User: The target is a DUF1428 domain-containing protein from Alphaproteobacteria, possibly just one domain of it: MSYVNDSVTPVPSDARDAYVASAKQAWALLAEYGALEISENWGDKVPSGQHTDFLRAVDLRDDETIVFSWVRWPDRDTAERCEAAMQNDHRFGALPMPFDGTRMIYGGFTNLFTARADDTPPR

The starting binder is a nanobody: QVQLQESGGGLVQAGGSLRLSCKASGIVLGMNTVTWYRQAPGKERELVALIKTNGDTETVDSVKGRFTISRDNVQNTVYLEMNNLKPEDTAVYYCNALFFITRTEYWGQGTQVTVSS

Folding the sequences together gives this model.
């Protein structure tokens, strides 16, 4: 079963380019550990909710933007090996982190279903 | 195995300076929020200063302007520069690392700072 790490990150609105540059550097390491995909998504229309929302989930400040992210792995074991290695691989510690990591939320998810609109290549 | 080792404590006269070091092995401090705590005899452990993964720092009001926290990713070490020390700064100083992904915590054994009047 494929496996996904999802995160929601409060990033200073003026740090978009720095965030993307950091994510590209992180991707090189994640891919080395076996990651299949990364997606980094800059908040555009992220509404407030009645009971909760993305904004409250990370205590978003007025000068920050929501970033919604995922990393896809072939399986849980591969994702967990990378997570354990992050603690002691100095290359992760050298990455610029242009956001407050203490307010980021993060988790691991077992993929239940994936579909692509066009899985059949043209002839 | 993970180890946080504090050093640089000792006896210093009021108005003096010390530099504490927290050197890590088995974890990468740049992936952690690193916090210095202190505990004086008969008191609860209190936060003194922290450095986040993005390099932002916070210090409590009682040491603001006197203490500075910094990180050296090459040496895998976090420092606490303590200036204009006062007798009320006397405590055991502890290094804490919190991995921002899993929230796993690590603690050092502490280093004694004693400020004589």
């Amino acid at each position: 079963m494929s496996y996904v790490n999802d995160s929601v990150t409060p990033v200073p609105s003026d740090a978009r380019d720095a965030y993307v540059a950091s994510a590209k550097q992180a991707w090189a390491l994640l891919a080395e550990y076996g990651a299949l995909e990364i997606s980094e998504n800059w908040g555009d229309k992220v509404p407030s909710g009645q009971h909760t929302d993305f904004l409250r989930a990370v205590d978003l400040r007025d000068d920050e933007t929501i970033v919604f992210s995922w990393v896809r792995w072939p399986d849980r074991d591969t994702a967990e090996r990378c997570e354990a290695a992050m603690q002691n691989d100095h290359r992760f510690g050298a990455l610029p982190m242009p956001f407050d990591g203490t307010r980021m939320i993060y988790g691991g998810f077992t993929n239940l279903f994936t579909a692509r609109a066009d899985d059949t290549p043209p002839r | 195995q993970v180890q946080l080792q504090e050093s640089g404590g000792g006896l210093v006269q009021a108005g003096g300076s010390l530099r504490l070091s927290c050197k890590a092995s088995g974890i990468v401090l740049g992936m952690n929020t690193v916090t210095w705590y202190r505990q004086a005899p008969g008191k609860e452990r209190e936060l003194v200063a922290l450095i986040k993964t993005n390099g932002d720092t916070e210090t409590v009001d009682s040491v603001k302007g006197r203490f500075t926290i910094s990180r050296d990713n090459v040496q895998n070490t976090v420092y606490l520069e303590m200036n204009n020390l006062k007798p009320e700064d006397t405590a055991v100083y502890y290094c804490n690392a919190l991995f921002f992904i899993t929230r796993t915590e690590y603690w050092g054994q502490g280093t004694q700072v004693t400020v004589s009047s």

Where does it sit?

Reply: Structures and outcomes here are all computed, not measured. Numbering is sequential along each chain, with no antibody scheme. The site runs from target E83 to Y106. The binder's CDR1 lies along target Q87 to G93, CDR2 meets target M97 to D100, and CDR3 reaches from target E83, M86 and Q87 across to M104 and Y106.

User: Binder T104, in CDR3, has no steady contact with the target. What does T104D do?

Reply: It comes out ahead in the prediction and becomes the running best. The aspartate finds no steady partner either, and binder M31 loses touch with target M97, so the contacts leave the gain unexplained.

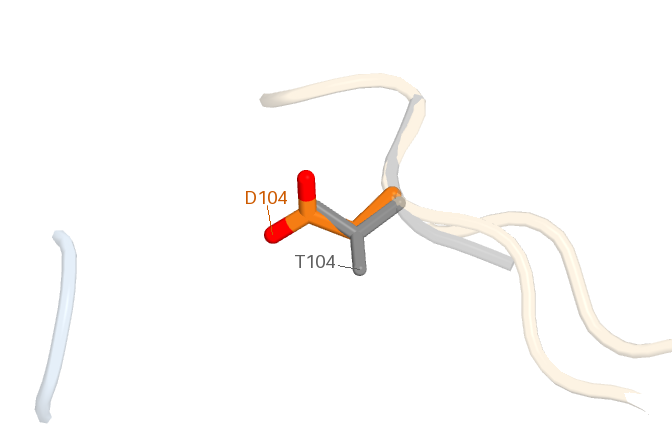
T104D in the close-up colours of gray for the old side chain, orange for the new and blue for the target, which here has no residue near enough to draw. The close-ups each come from a single predicted structure, whose polar contacts are dashed; some don't hold up in repeat predictions, and the text doesn't count them.

User: In CDR1, V28 rests against target N88 and shares a backbone hydrogen bond with Q87. What about V28Q?

Reply: The prediction puts it level, so valine stays. Glutamine keeps that bond, adds hydrogen bonding to target Q87 and touches D89, H90 and G93. The new polar contacts may only repay the cost of shedding water.

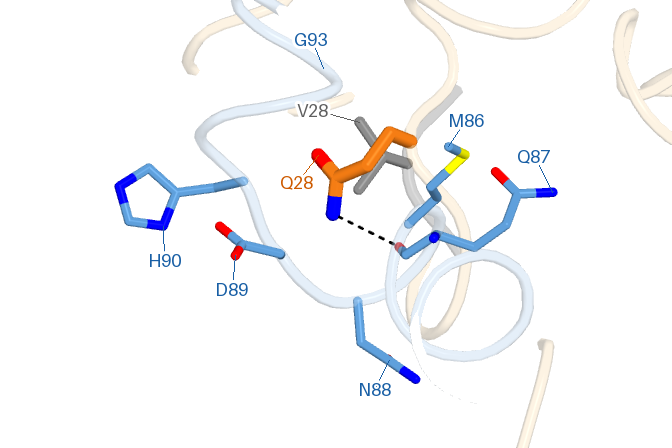
V28Q with target Q87, N88, D89, H90 and G93.

User: N54, in CDR2, lies against target F99. How does N54K fare?

Reply: This variant comes out behind in the prediction. Lysine still touches target F99 and also reaches P98, but a long, charged side chain may suit those nonpolar neighbours less well than a compact, neutral one.

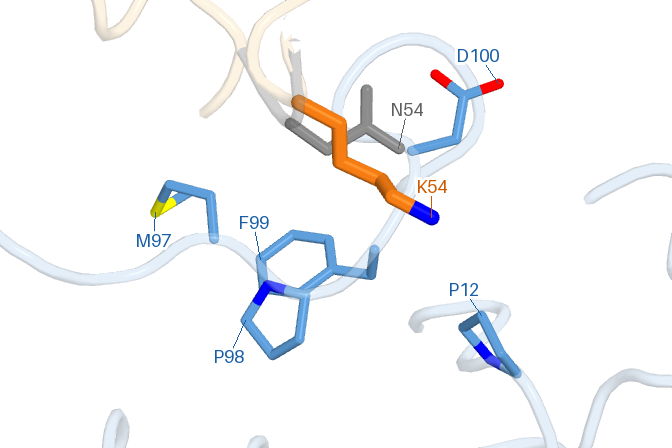
N54K beside target M97, P98, F99 and D100.

User: The binder has its own F99, in CDR3, pressed against target M86 and Q87. What happens with F99I?

Reply: It falls far behind in the prediction, and the complex can no longer be modelled with confidence. Isoleucine is hydrophobic too, but may lack the ring's reach and flat face.

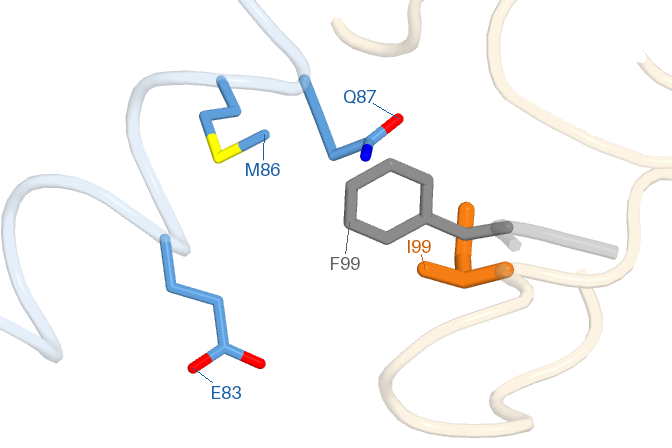
Binder F99I near target E83, M86 and Q87.

User: And F99L, at that same contact with target M86 and Q87?

Reply: Leucine also comes out far behind, with no reliable predicted placement. Moving the branch point outward does not help, which suggests that hydrophobicity alone is insufficient.

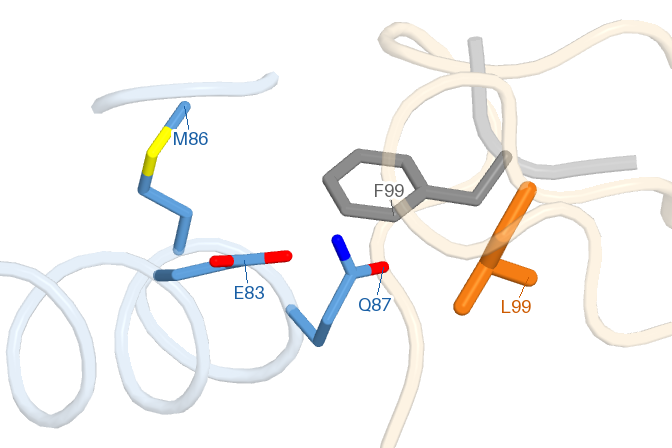
Binder F99L near target E83, M86 and Q87.

User: F99G removes that side chain altogether. Where does it land?

Reply: Behind in the prediction, though by less than isoleucine or leucine. Losing the ring's packing is the likely cost, but the pose is again uncertain, so no contacts explain the smaller drop.

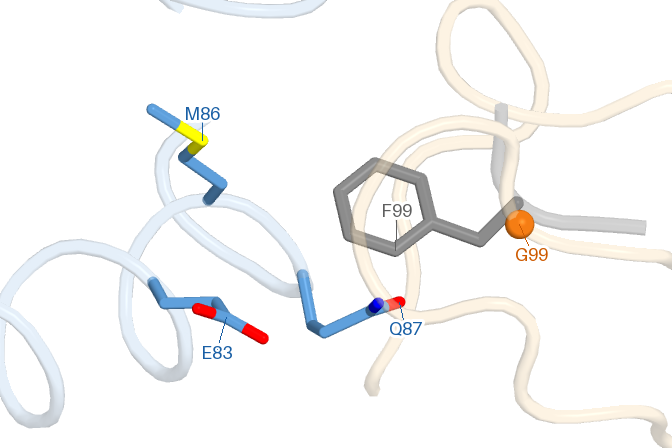
Binder F99G near target E83, M86 and Q87.

User: What if F99T puts a small polar group against target M86 and Q87?

Reply: The variant comes out far behind in the prediction and has no dependable pose. Phenylalanine stays, its broad ring apparently supplying something that none of these replacements can.

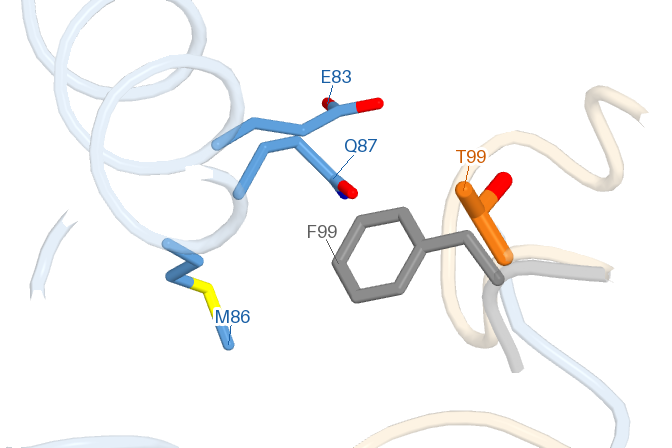
Binder F99T near target E83, M86 and Q87.

User: G26, in CDR1, only grazes target Q87 and N88. What does G26L change?

Reply: The prediction is about even, and glycine is kept. Leucine merely brushes the same residues, while binder V28 picks up target H90. Position 26 probably lies too near the rim for added bulk to count.

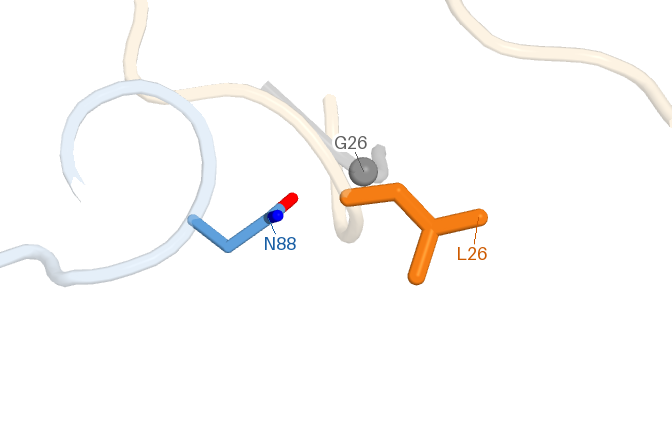
G26L next to target N88.

User: M31, also in CDR1, sits on target F92 and G93. How about M31V?

Reply: It ties with the running best in the prediction and is not carried forward. Valine keeps target F92 and trades G93 for M97, and binder K52 gains target T102. A smaller aliphatic group seems adequate on this nonpolar patch.

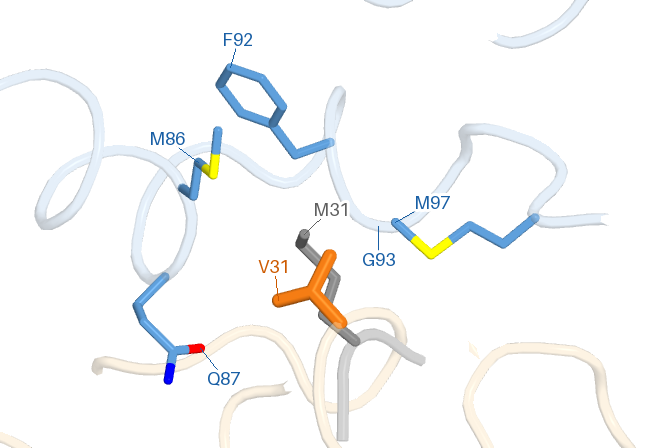
M31V among target M86, Q87, F92, G93 and M97.

User: And M31F, against the same target F92 and G93?

Reply: That comes out behind in the prediction. The ring keeps both contacts and adds target L95 and M97, while binder T53 hydrogen-bonds to the backbone of target G101. Despite the wider contact, a bulky, rigid ring may fit less comfortably than an aliphatic chain.

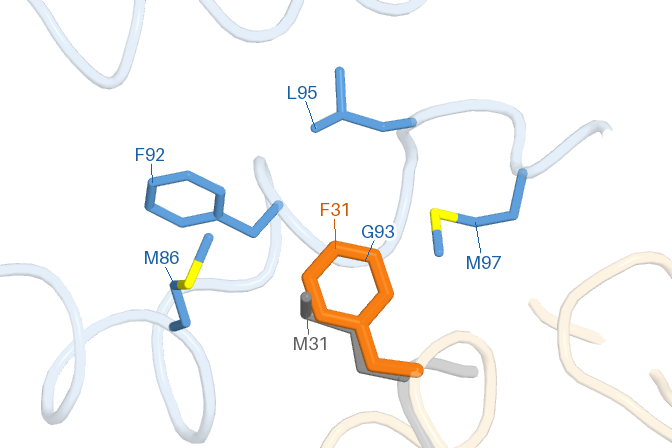
M31F among target M86, F92, G93, L95 and M97.

User: Back in CDR3, I101 leans on target Y106. What comes of I101Y?

Reply: The predicted result is a draw, leaving the running best unchanged. Tyrosine spreads over target E83, M86, M104 and Y106, and its backbone hydrogen-bonds to that Y106. Accommodating a large, partly polar ring may offset what those contacts offer.

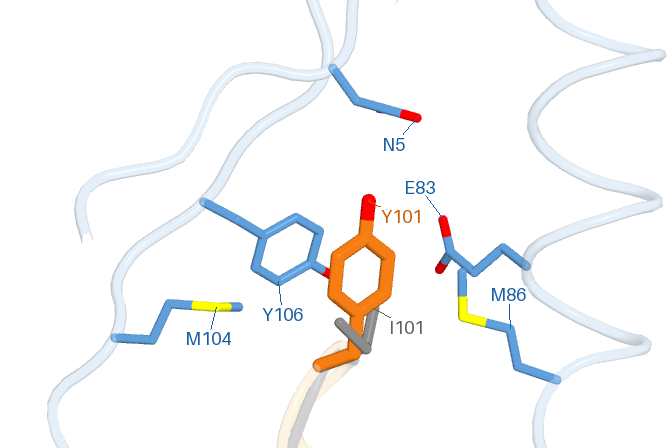
I101Y with target E83, M86, M104 and Y106.

User: What about I101L, reshaping the side chain that touches target Y106?

Reply: It comes out ahead in the prediction and is the new running best, alongside T104D. Leucine holds target Y106 and adds M86 and M104, so its shape probably suits this hydrophobic cluster. Neighbours adjust too: binder D104 now hydrogen-bonds to target Q87, binder M31 reaches target M86 and binder K52 meets target T102, while binder F100 leaves target G101.

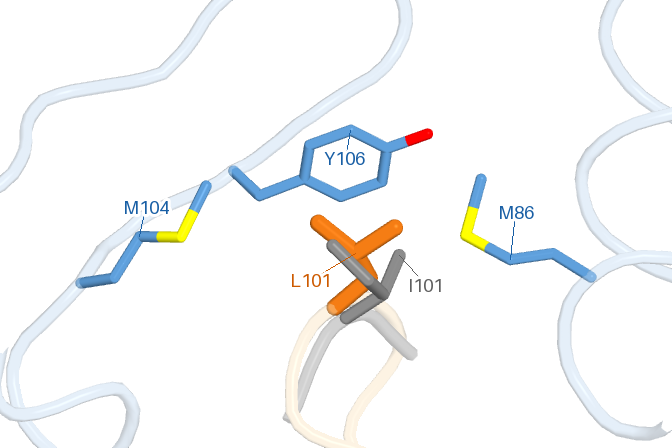
I101L with target M86, M104 and Y106.

User: Binder M31 now contacts target M86, Q87, F92 and G93. How does M31Y do?

Reply: The prediction places it far behind. Tyrosine hydrogen-bonds to the backbone of target F92, keeps G93 and reaches M97, but gives up M86 and Q87. Binder K52 also loses target T102. As with phenylalanine, the ring seems a poor fit, and burying a hydroxyl may add to the cost.

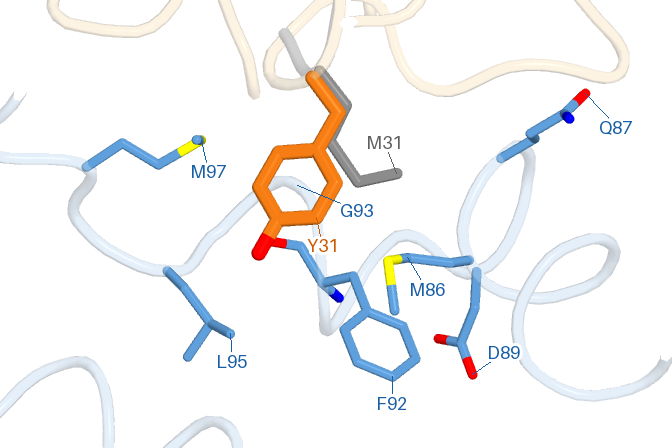
M31Y surrounded by target M86, Q87, F92, G93 and M97.

User: D56, in CDR2, makes no lasting target contact. What does reversing its charge with D56R do?

Reply: It comes out behind in the prediction. Arginine finds no steady partner either. Binder R103 loses a hydrogen bond to the backbone of target G101, which binder F100 now touches. Any effect seems indirect, and the contacts do not settle the cause.

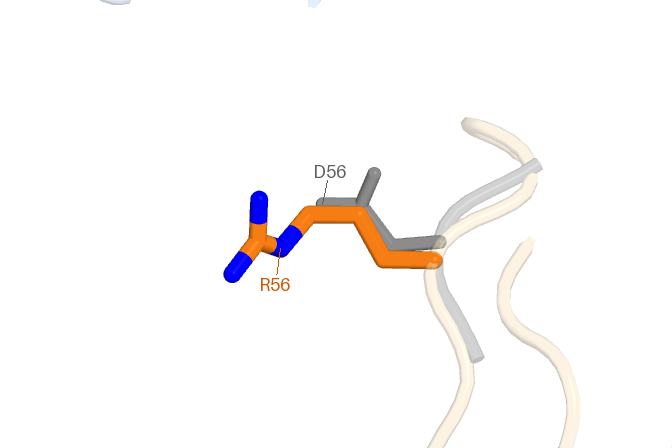
D56R, with no target residue close enough to show.

User: Binder D104 hydrogen-bonds to target Q87. What about D104P?

Reply: This one ends up far behind in the prediction. Proline only skims target Q87, and binder R103 loses its bond to the backbone of target G101. Proline has no polar side chain and restricts the backbone, so it probably both removes a bond and distorts CDR3.

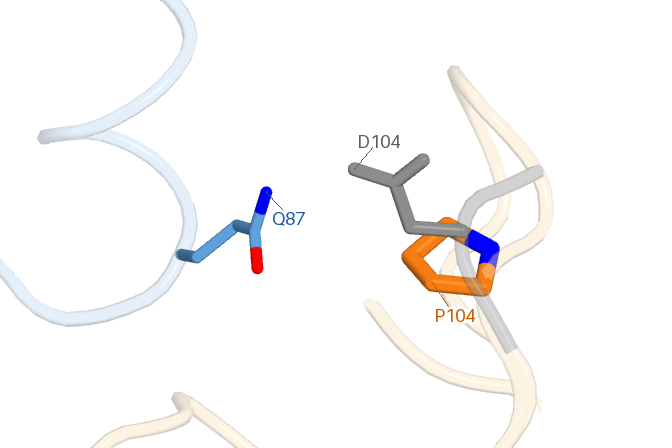
D104P beside target Q87.

User: G30, in CDR1, has no consistent contact with the target. How does G30A compare?

Reply: It comes out ahead in the prediction and joins T104D and I101L in the running best. The methyl group settles against target G93, and the backbone of binder I27 gains a hydrogen bond to target N88. Glycine in the target leaves room for a close approach, and alanine may also steady the binder's loop.

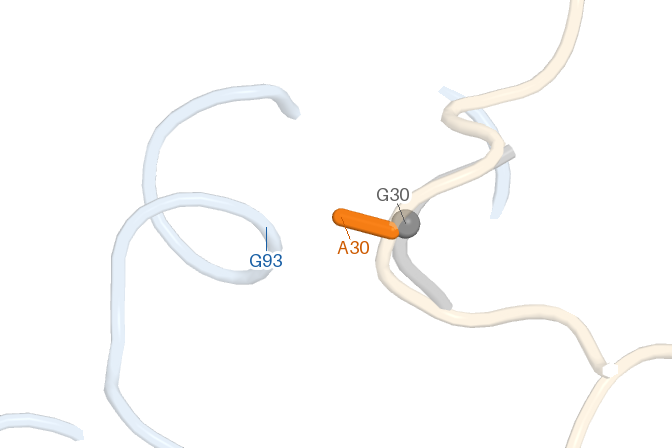
G30A beside target G93.

User: K52, in CDR2, forms a salt bridge with target D100 and touches target T102. What happens with K52Y?

Reply: The variant drops behind in the prediction. Tyrosine keeps target T102 but loses D100, and the bond from binder I27 to target N88 disappears. A neutral ring cannot replace the charge pairing, which is the likely reason.

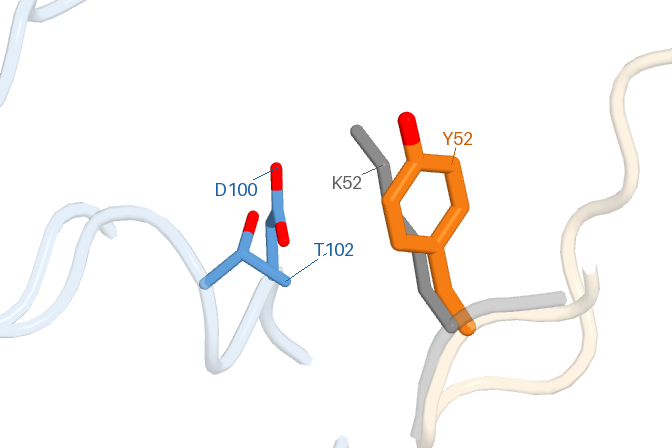
K52Y with target D100 and T102.

User: The binder's own T102, in CDR3, rests on target E83. And T102Y?

Reply: It comes out far behind in the prediction, even though tyrosine hydrogen-bonds to target E83 and touches target Y106. Over in CDR1, I27 loses its bond to target N88 and M31 loses target Q87. The larger residue may nudge the whole binder out of position.

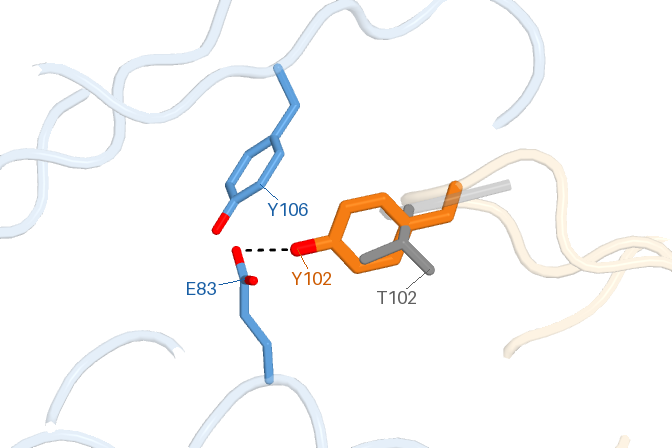
Binder T102Y with target E83 and Y106.

User: What does G26T do, where the binder's glycine just brushes target Q87 and N88?

Reply: It finishes level in the prediction, so glycine remains. Threonine makes the same glancing contact, and binder I27 loses its bond to target N88. As with leucine, the side chain seems too peripheral to matter much.

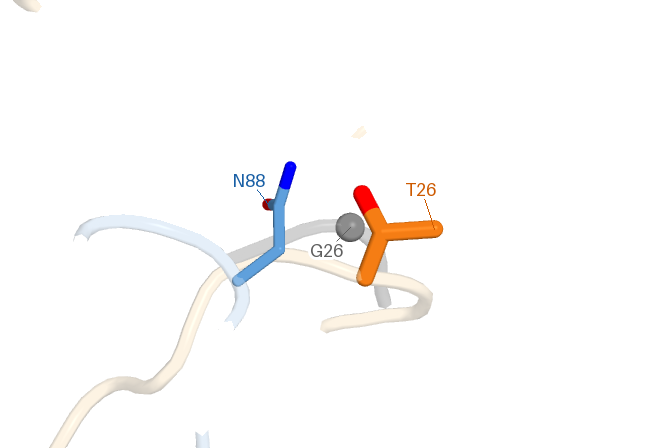
G26T next to target N88.

User: Which design is best overall?

Reply: The one with G30A+I101L+T104D, which comes out far ahead of the start and has a confidently predicted interface: QVQLQESGGGLVQAGGSLRLSCKASGIVLAMNTVTWYRQAPGKERELVALIKTNGDTETVDSVKGRFTISRDNVQNTVYLEMNNLKPEDTAVYYCNALFFLTRDEYWGQGTQVTVSS

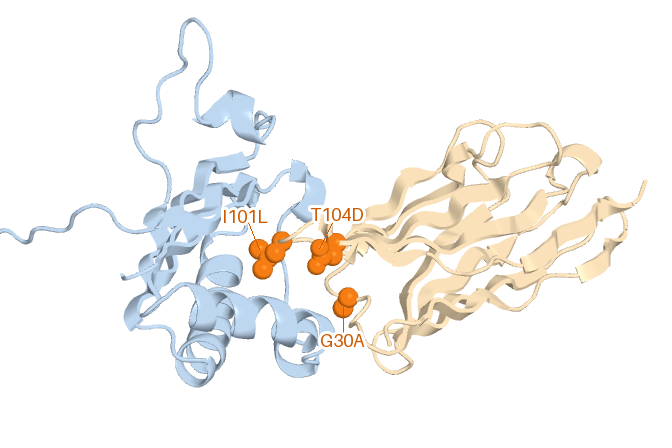
The whole final complex, with the target pale blue, the binder pale orange and the side chains changed by G30A+I101L+T104D as orange spheres.

User: So what does this target want from a binder?

Reply: The predictions favor a close hydrophobic fit around target M86, F92, M97 and M104. On the binder, that means phenylalanine at 99, leucine at 101, an aliphatic residue such as methionine at 31, and alanine at 30 facing target G93. Binder F100 also covers target M97 and M104, though no variant tests it.

Polar contacts frame that core. Binder K52 pairs with target D100, and binder R103 bonds to the backbone of target G101 and M104. Target Q87 takes hydrogen bonds from binder D104, binder Y106 and the backbone of binder V28.

Binder positions 26 and 28 tolerate the substitutions tried, without gain. The predictions argue against replacing binder F99, against aromatic rings at 31, 52 or 102, and against proline at 104, lysine at 54 or arginine at 56. Several larger side chains add contacts yet tie or fall behind, so fit appears to matter more than reach.